# Fitting a nanobody to a Treponema DUF2442 protein

A helical glutamate near the end of the target's chain stands out at this binding site, ringed in the starting model by residues from the binder's CDR1 and CDR2 loops. The target is a DUF2442 domain-containing protein from Treponema, and the binder is a 124-residue nanobody.

Target sequence: MIYPTEVQYLHDYELLITFSNGEKRVYDGQDDITQGIFTQLKNKAFFARARIERGTVVWNDELDIAPEALYAESVLCTE

Starting nanobody: QVKLEESGGGLVQAGGSLRLSCAASERTDNIKAMAWFRQAPGAEREFVAVIKWKRDITYYADSVKGRFTISRDNAKVTVYLQMNNLKREDTAVYFCAVMVLRPSGGPLRRRAYWGQGTQVTVSS

A model of the two together, with the target as the first chain:
Amino acid sequence: MIYPTEVQYLHDYELLITFSNGEKRVYDGQDDITQGIFTQLKNKAFFARARIERGTVVWNDELDIAPEALYAESVLCTE
Amino acid sequence: QVKLEESGGGLVQAGGSLRLSCAASERTDNIKAMAWFRQAPGAEREFVAVIKWKRDITYYADSVKGRFTISRDNAKVTVYLQMNNLKREDTAVYFCAVMVLRPSGGPLRRRAYWGQGTQVTVSS
């Protein structure tokens, strides 16, 4: 199973994620911040605190994104 | 608790077409995205295509770009994969996945649910 191993905040609501297969991908979380419990991430300072925990991208004990969604919804970084 | 019902697989000659369908038993306002993955014998499961539910944004693996089209029917909570110009390397079990928005405060962190898969076999 492919899963994230590193995450770096870029700008706005974008994350650069390194996956277990060596790929680096950009995840755009802009749609997430308008939905449900993810509206808490509208604060960019809080969004930027994304980290790898429990094998995925996490902001706190209640806010994370499934590894499969991170991979499927991200775009391969060409540079 | 999310159930996925896949259909549309089968045997087809190279150059042919198939259309896969997958219906989800989830409320549309809880769906983040639906996707197709595939697994050939002896290989790991690989990404094929995804559609974001809110804004119909789609992404494809390079190996299928231009040949496969993902689409959805929001009223039926159903995603489709139209596969054209099929090649032998497309032979695999195709899995539908639904990625859901996580409800607040759950100890189980699975936010993706998988169908049982449907076999697609491309013959020469």

All structures here are computer models, and the binding outcomes are predicted from them rather than measured. Numbering runs sequentially along each chain, with no antibody scheme, which makes that glutamate E73. Each design is compared with the parent sequence, meaning the best one so far, and a replacement is carried forward only where stated.

## Design 1: R111F

Problem: Does the R111F variant show enhanced predicted affinity over the parent sequence?

Solution: No, diminished. Binder R111, in CDR3, only grazes target A66, and with phenylalanine there the nanobody has no reliable placement. So faint a contact does not explain the loss, although removing a positive charge near an acidic surface may contribute.

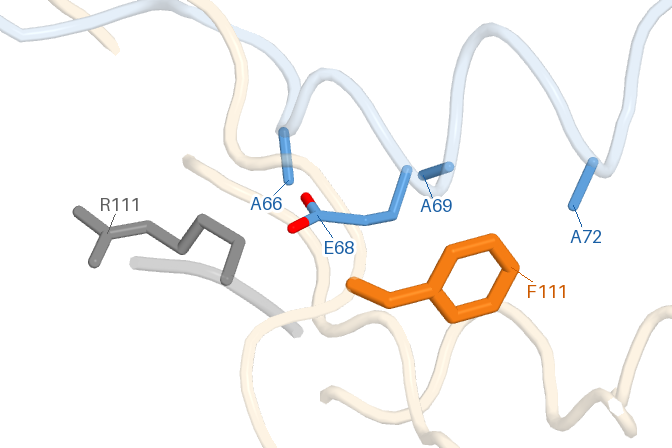
R111F is laid onto the parent's pose, with the old side chain gray, the new one orange and target A66, E68, A69 and A72 blue. Here and below, any dashes link polar atoms that lie close in one sampled model; the text goes by what most predictions agree on, which may be fewer bonds.

## Design 2: A33K

Problem: Is it true that A33K would leave binding to the target unaffected?

Solution: No, predicted binding drops sharply. Binder A33, in CDR1, rests against target E73. Lysine could in principle pair with that glutamate, but no convincing complex emerges, suggesting that the space is too tight for a long side chain.

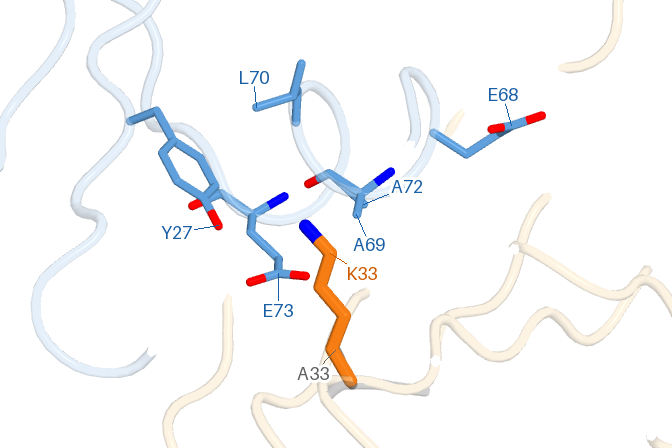
A33K is laid onto the parent's pose near target Y27, A69, A72 and E73.

## Design 3: Y59V

Problem: Could Y59V give the binder a tighter hold on the target?

Solution: No, a looser hold is predicted. Binder Y59, in CDR2, lies against target V75, while the valine variant cannot be positioned with confidence. Valine is hydrophobic but may be too short to reach this patch.

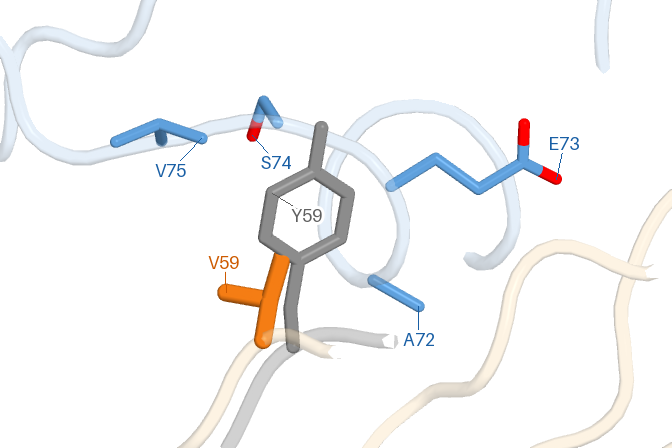
Y59V is shown beside target A72, E73, S74 and V75.

## Design 4: A33G

Problem: Does the A33G variant show enhanced computed affinity over the parent sequence?

Solution: No, greatly diminished. Glycine removes the methyl group that meets target E73, and the binding arrangement becomes uncertain. Lost packing and a floppier CDR1 could both matter. Taken with A33K, this suggests that the position needs a side chain, but a small one.

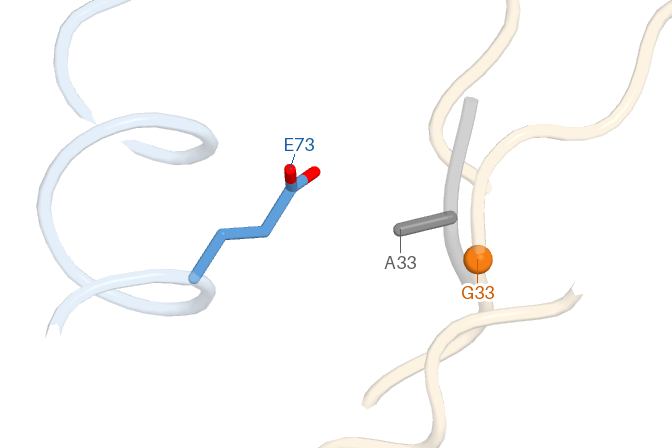
A33G is shown next to target E73.

## Design 5: K52S

Problem: Is it true that K52S would leave binding unaffected?

Solution: No, binding is expected to fall steeply. Binder K52, in CDR2, leans on target E73, and the serine variant finds no dependable pose. Serine lacks both the reach and the positive charge that probably suit this acidic neighborhood.

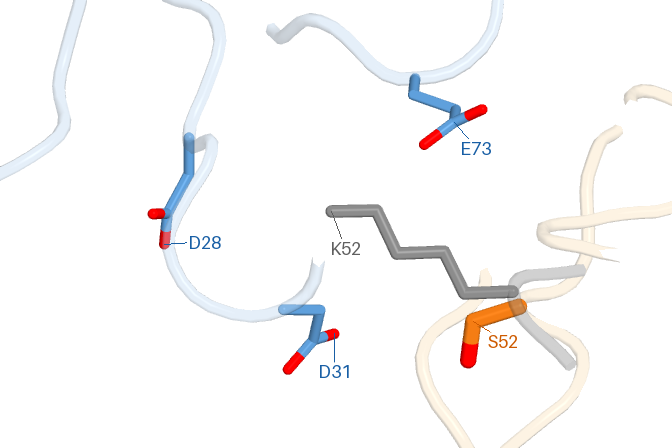
K52S is overlaid on the parent's pose with target D28, D31 and E73.

## Design 6: M99I

Problem: Could M99I tighten the binder's hold?

Solution: No, the modelled hold is much looser. Binder M99, in CDR3, sits against target A69, whereas isoleucine leaves the complex poorly defined. Both are hydrophobic, so shape is the likely issue: isoleucine branches near the backbone, while methionine is slender and flexible.

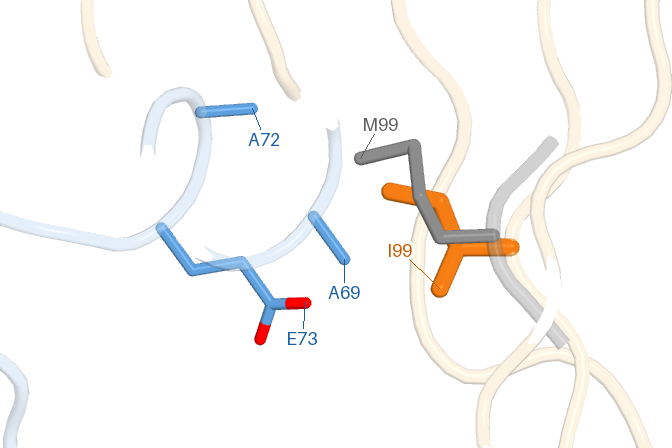
M99I is shown with target A69, A72 and E73.

## Design 7: R111W

Problem: Does R111W enhance predicted affinity over the parent sequence?

Solution: No, it diminishes it severely. Arginine's light touch on target A66 gives way to a model with no trustworthy placement. Tryptophan removes the charge, as phenylalanine does, and its greater bulk may add to the cost.

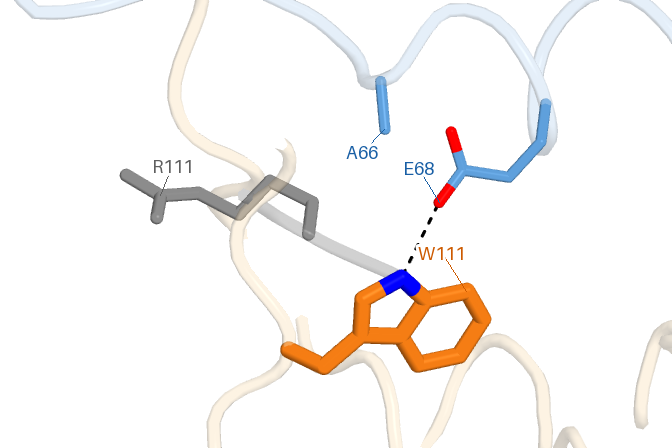
R111W is shown near target A66 and E68.

## Design 8: K32D

Problem: Is it true that K32D would make no difference to binding?

Solution: No, computed binding drops heavily. Binder K32, in CDR1, hydrogen-bonds to target Y27 and forms salt bridges with target D32 and E73. The aspartate variant has no settled pose, plausibly because a negative charge among these carboxylates turns attraction into repulsion.

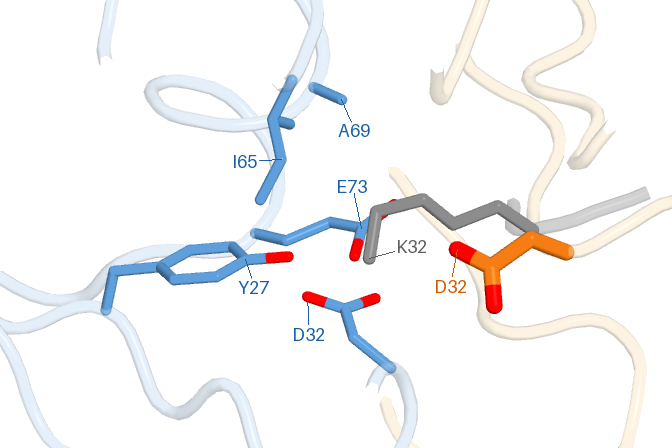
K32D is shown among target Y27, D32, I65, A69 and E73.

## Design 9: R102N

Problem: Could R102N give the binder a tighter hold?

Solution: No, the predicted hold is looser. Binder R102, in CDR3, makes no lasting contact with the target, yet asparagine leaves the docking uncertain. The contacts do not explain this; overall charge or loop shape may be involved.

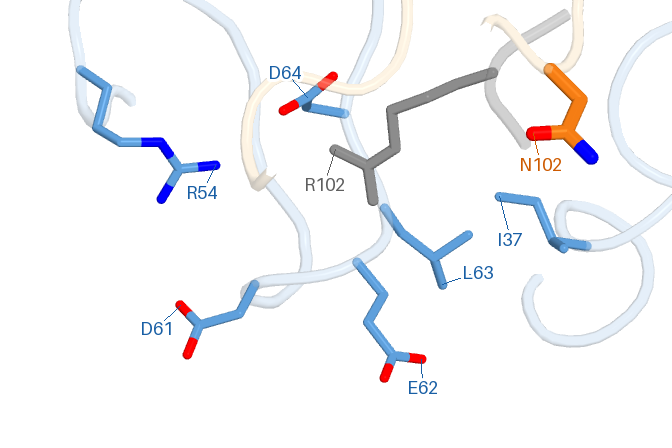
R102N is laid onto the parent's pose near target R54, D61, E62 and D64.

## Design 10: Y59E

Problem: Does the Y59E variant show enhanced modelled affinity over the parent sequence?

Solution: No, comparable, so the parent sequence stays. Packing against target V75 is exchanged for a salt bridge to target R25, and the nanobody shifts. Binder K52 gains a hydrogen bond to the target's S74 backbone, and binder M99 meets target E73. Meanwhile, binder A33 and F47 lose their packing against target E73 and A72, respectively, and binder R55 loses its salt bridge to target D31. Gains and losses appear to cancel.

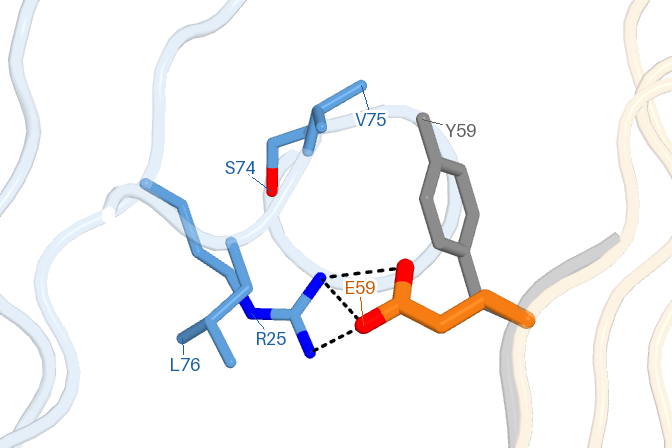
Y59E is shown with target R25, S74, V75 and L76, the parent laid onto the new pose.

## Design 11: A33S

Problem: Is it true that A33S would leave binding to the target unaffected?

Solution: No, predicted binding rises, and A33S joins the parent sequence. Serine keeps alanine's packing against target E73 and adds a hydrogen bond to it. Elsewhere, binder K52 gains a salt bridge to target D31, while binder R109 loses its bridge to target D64. Serine seems small enough to fit where lysine does not, while offering contact that glycine cannot.

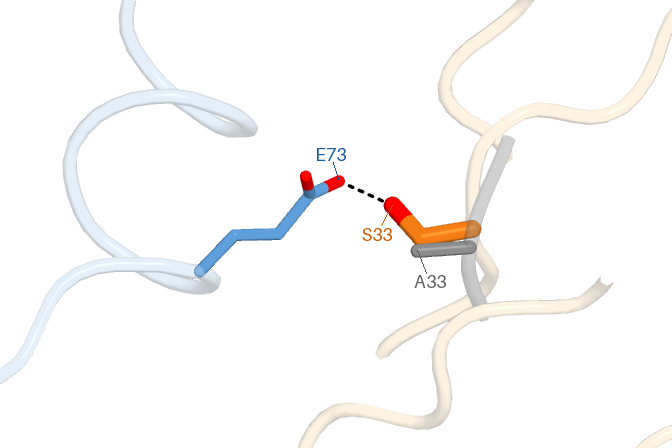
A33S is shown next to target E73.

## Design 12: R111E

Problem: Could R111E give the binder a firmer grip?

Solution: No, a looser grip is predicted. In the current parent sequence, binder R111 forms a salt bridge with target D64, hydrogen-bonds to the target's E62 backbone and rests on its A66. Glutamate sustains none of these contacts, and its charge is probably unwelcome beside target D64.

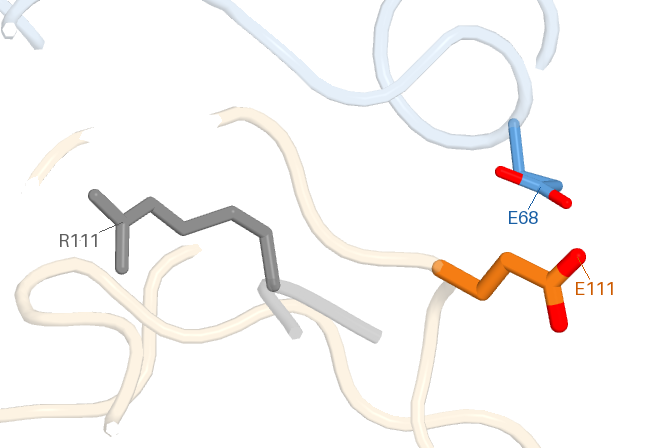
R111E is shown near target E68, the parent laid onto the new pose.

## Design 13: R110L

Problem: Does the R110L variant show enhanced predicted affinity over the parent sequence?

Solution: No, strongly diminished. Binder R110, in CDR3, has no consistent partner on the target, yet the leucine variant cannot be placed reliably. Direct contacts offer no explanation, though arginine may support the loop or attract the acidic target from a distance.

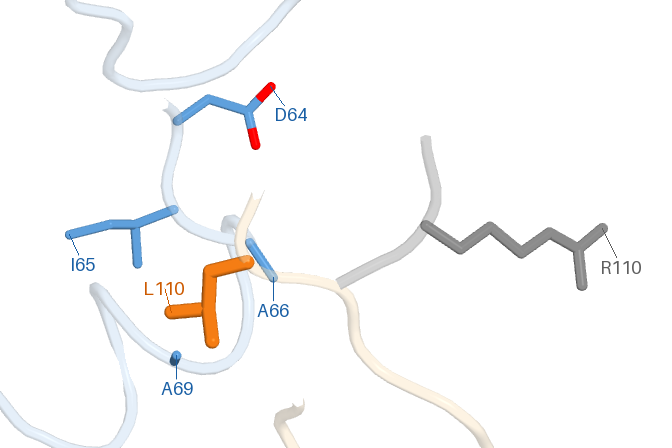
R110L is overlaid on the parent's pose with target D64, I65, A66 and A69.

## Design 14: P103E

Problem: Is it true that P103E would leave binding unchanged?

Solution: No, computed binding rises, and P103E is carried forward with A33S. Binder P103, in CDR3, just brushes target I37, and glutamate makes no persistent contact. However, binder R109 regains its salt bridge to target D64, and binder R111 gains a hydrogen bond to that residue's backbone while losing its packing against target A66. The benefit looks indirect, perhaps because removing proline lets the loop settle differently.

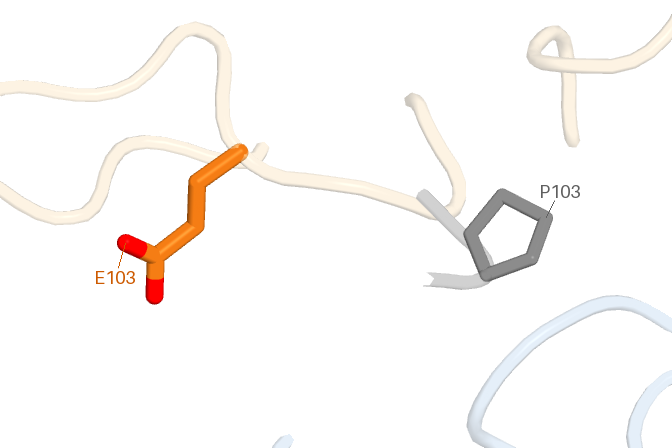
P103E is shown with the parent laid onto the new pose and no target residue close enough to draw.

## Design 15: R110L

Problem: Could R110L tighten the hold now that P103E is present?

Solution: No, the predicted hold is again far looser. Where arginine has no regular contact, leucine nestles against target Y27, I65, A69 and E73, and its backbone hydrogen-bonds to that of target A66. The nanobody shifts, giving binder K32 new contacts with target Y27 and D28 and bringing binder F37 onto target A72. However, binder S33 loses its packing against target E73, as do binder F47 and V50 against target A72. The new contacts apparently cannot repay the disruption.

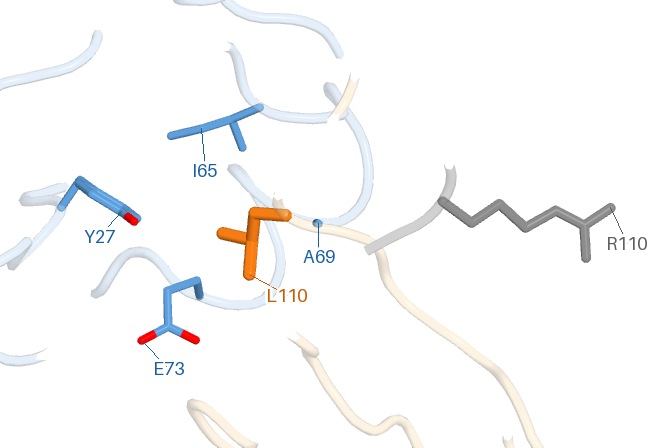
R110L is shown with target Y27, I65, A69 and E73, the parent laid onto the new pose.

## Design 16: K52H

Problem: Does K52H enhance modelled affinity over the parent sequence?

Solution: No, it greatly diminishes it. Binder K52 forms a salt bridge with target D31 and lies against target E73, while histidine only skims the latter. Binder R111 also loses its hydrogen bonds to the target backbone at E62 and D64. As with K52S, the site seems to need lysine's length and charge.

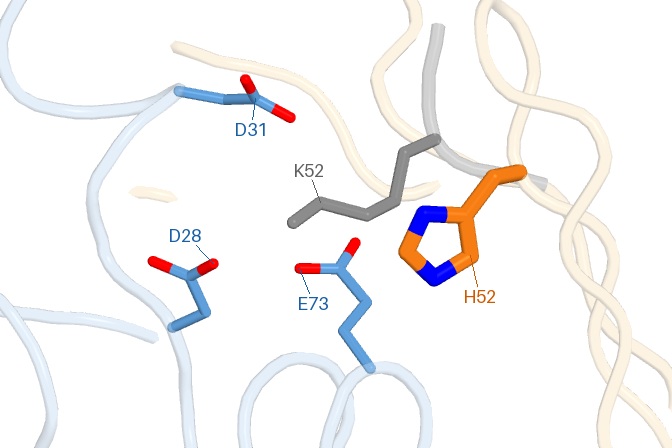
K52H is shown with target D28, D31 and E73.

## Design 17: R111K

Problem: Is it true that R111K would leave binding unaffected?

Solution: No, binding is predicted to rise, and R111K enters the parent sequence. Lysine keeps the salt bridge and backbone hydrogen bond with target D64 but gives up the bond to the target's E62 backbone. Binder R55 also stops packing against target D31. Retained charge may be why lysine fares better than phenylalanine, tryptophan or glutamate, but the contacts do not explain its advantage over arginine.

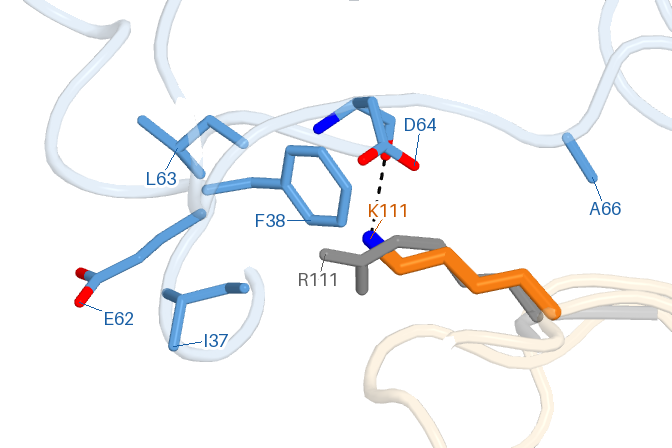
R111K is shown among target I37, F38, E62, D64 and A66.

## Design 18: V50Y

Problem: Could V50Y give the binder a tighter hold on the target?

Solution: No, a much looser hold is expected. Binder V50, in CDR2, fits against target A72, and the tyrosine variant yields no credible pose. The large ring probably finds no room against the target helix.

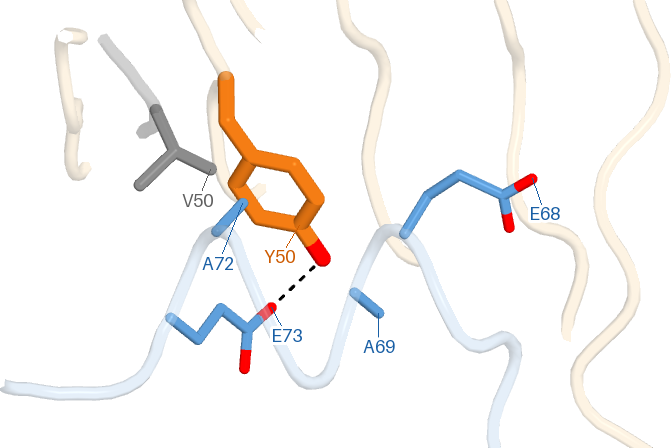
V50Y is shown beside target E68, A69, A72 and E73.

## What does this target want from a binder?

The best design carries A33S, P103E and R111K. It is predicted to bind far better than the starting nanobody, with moderate confidence in the modelled interface.

Final nanobody: QVKLEESGGGLVQAGGSLRLSCAASERTDNIKSMAWFRQAPGAEREFVAVIKWKRDITYYADSVKGRFTISRDNAKVTVYLQMNNLKREDTAVYFCAVMVLRESGGPLRRKAYWGQGTQVTVSS

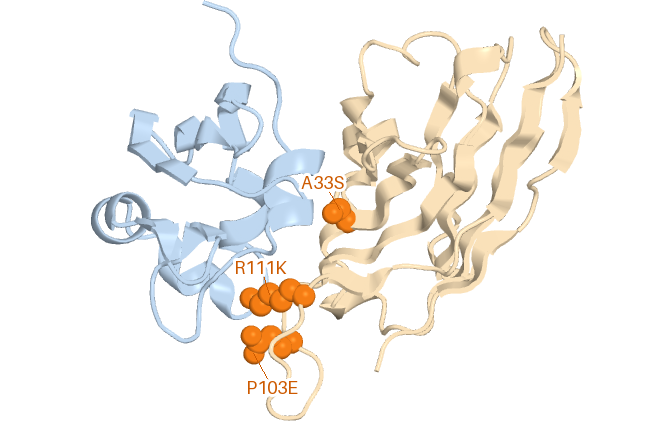
The whole final complex is shown with the target pale blue, the binder pale orange and the side chains from A33S, P103E and R111K as orange spheres.

The predictions favor positive charges placed where they can reach the target's acids: binder K32 at target D32 and E73, binder K52 and R55 at target D31, and binder R109 and K111 at target D64. At binder position 111, lysine is the best of the residues tried.

Along the target helix, they favor a close fit. Binder position 33 suits a small hydrogen-bond donor facing target E73, position 50 a compact valine against target A72, and position 99 a flexible methionine against target A69. Around these, binder F47 covers target Y71 and A72, binder Y59 meets target V75, binder L101 meets target Q35 and F38, and binder W114 meets target E68.

The predictions discourage crowding binder positions 33 and 50, using glycine at 33, putting valine at 59 or isoleucine at 99, and removing the positive charge at 32, 52 or 111. Binder residues without lasting target contacts matter too: the models favor keeping R102 and R110, yet prefer glutamate to proline at 103, so net charge alone is an incomplete guide.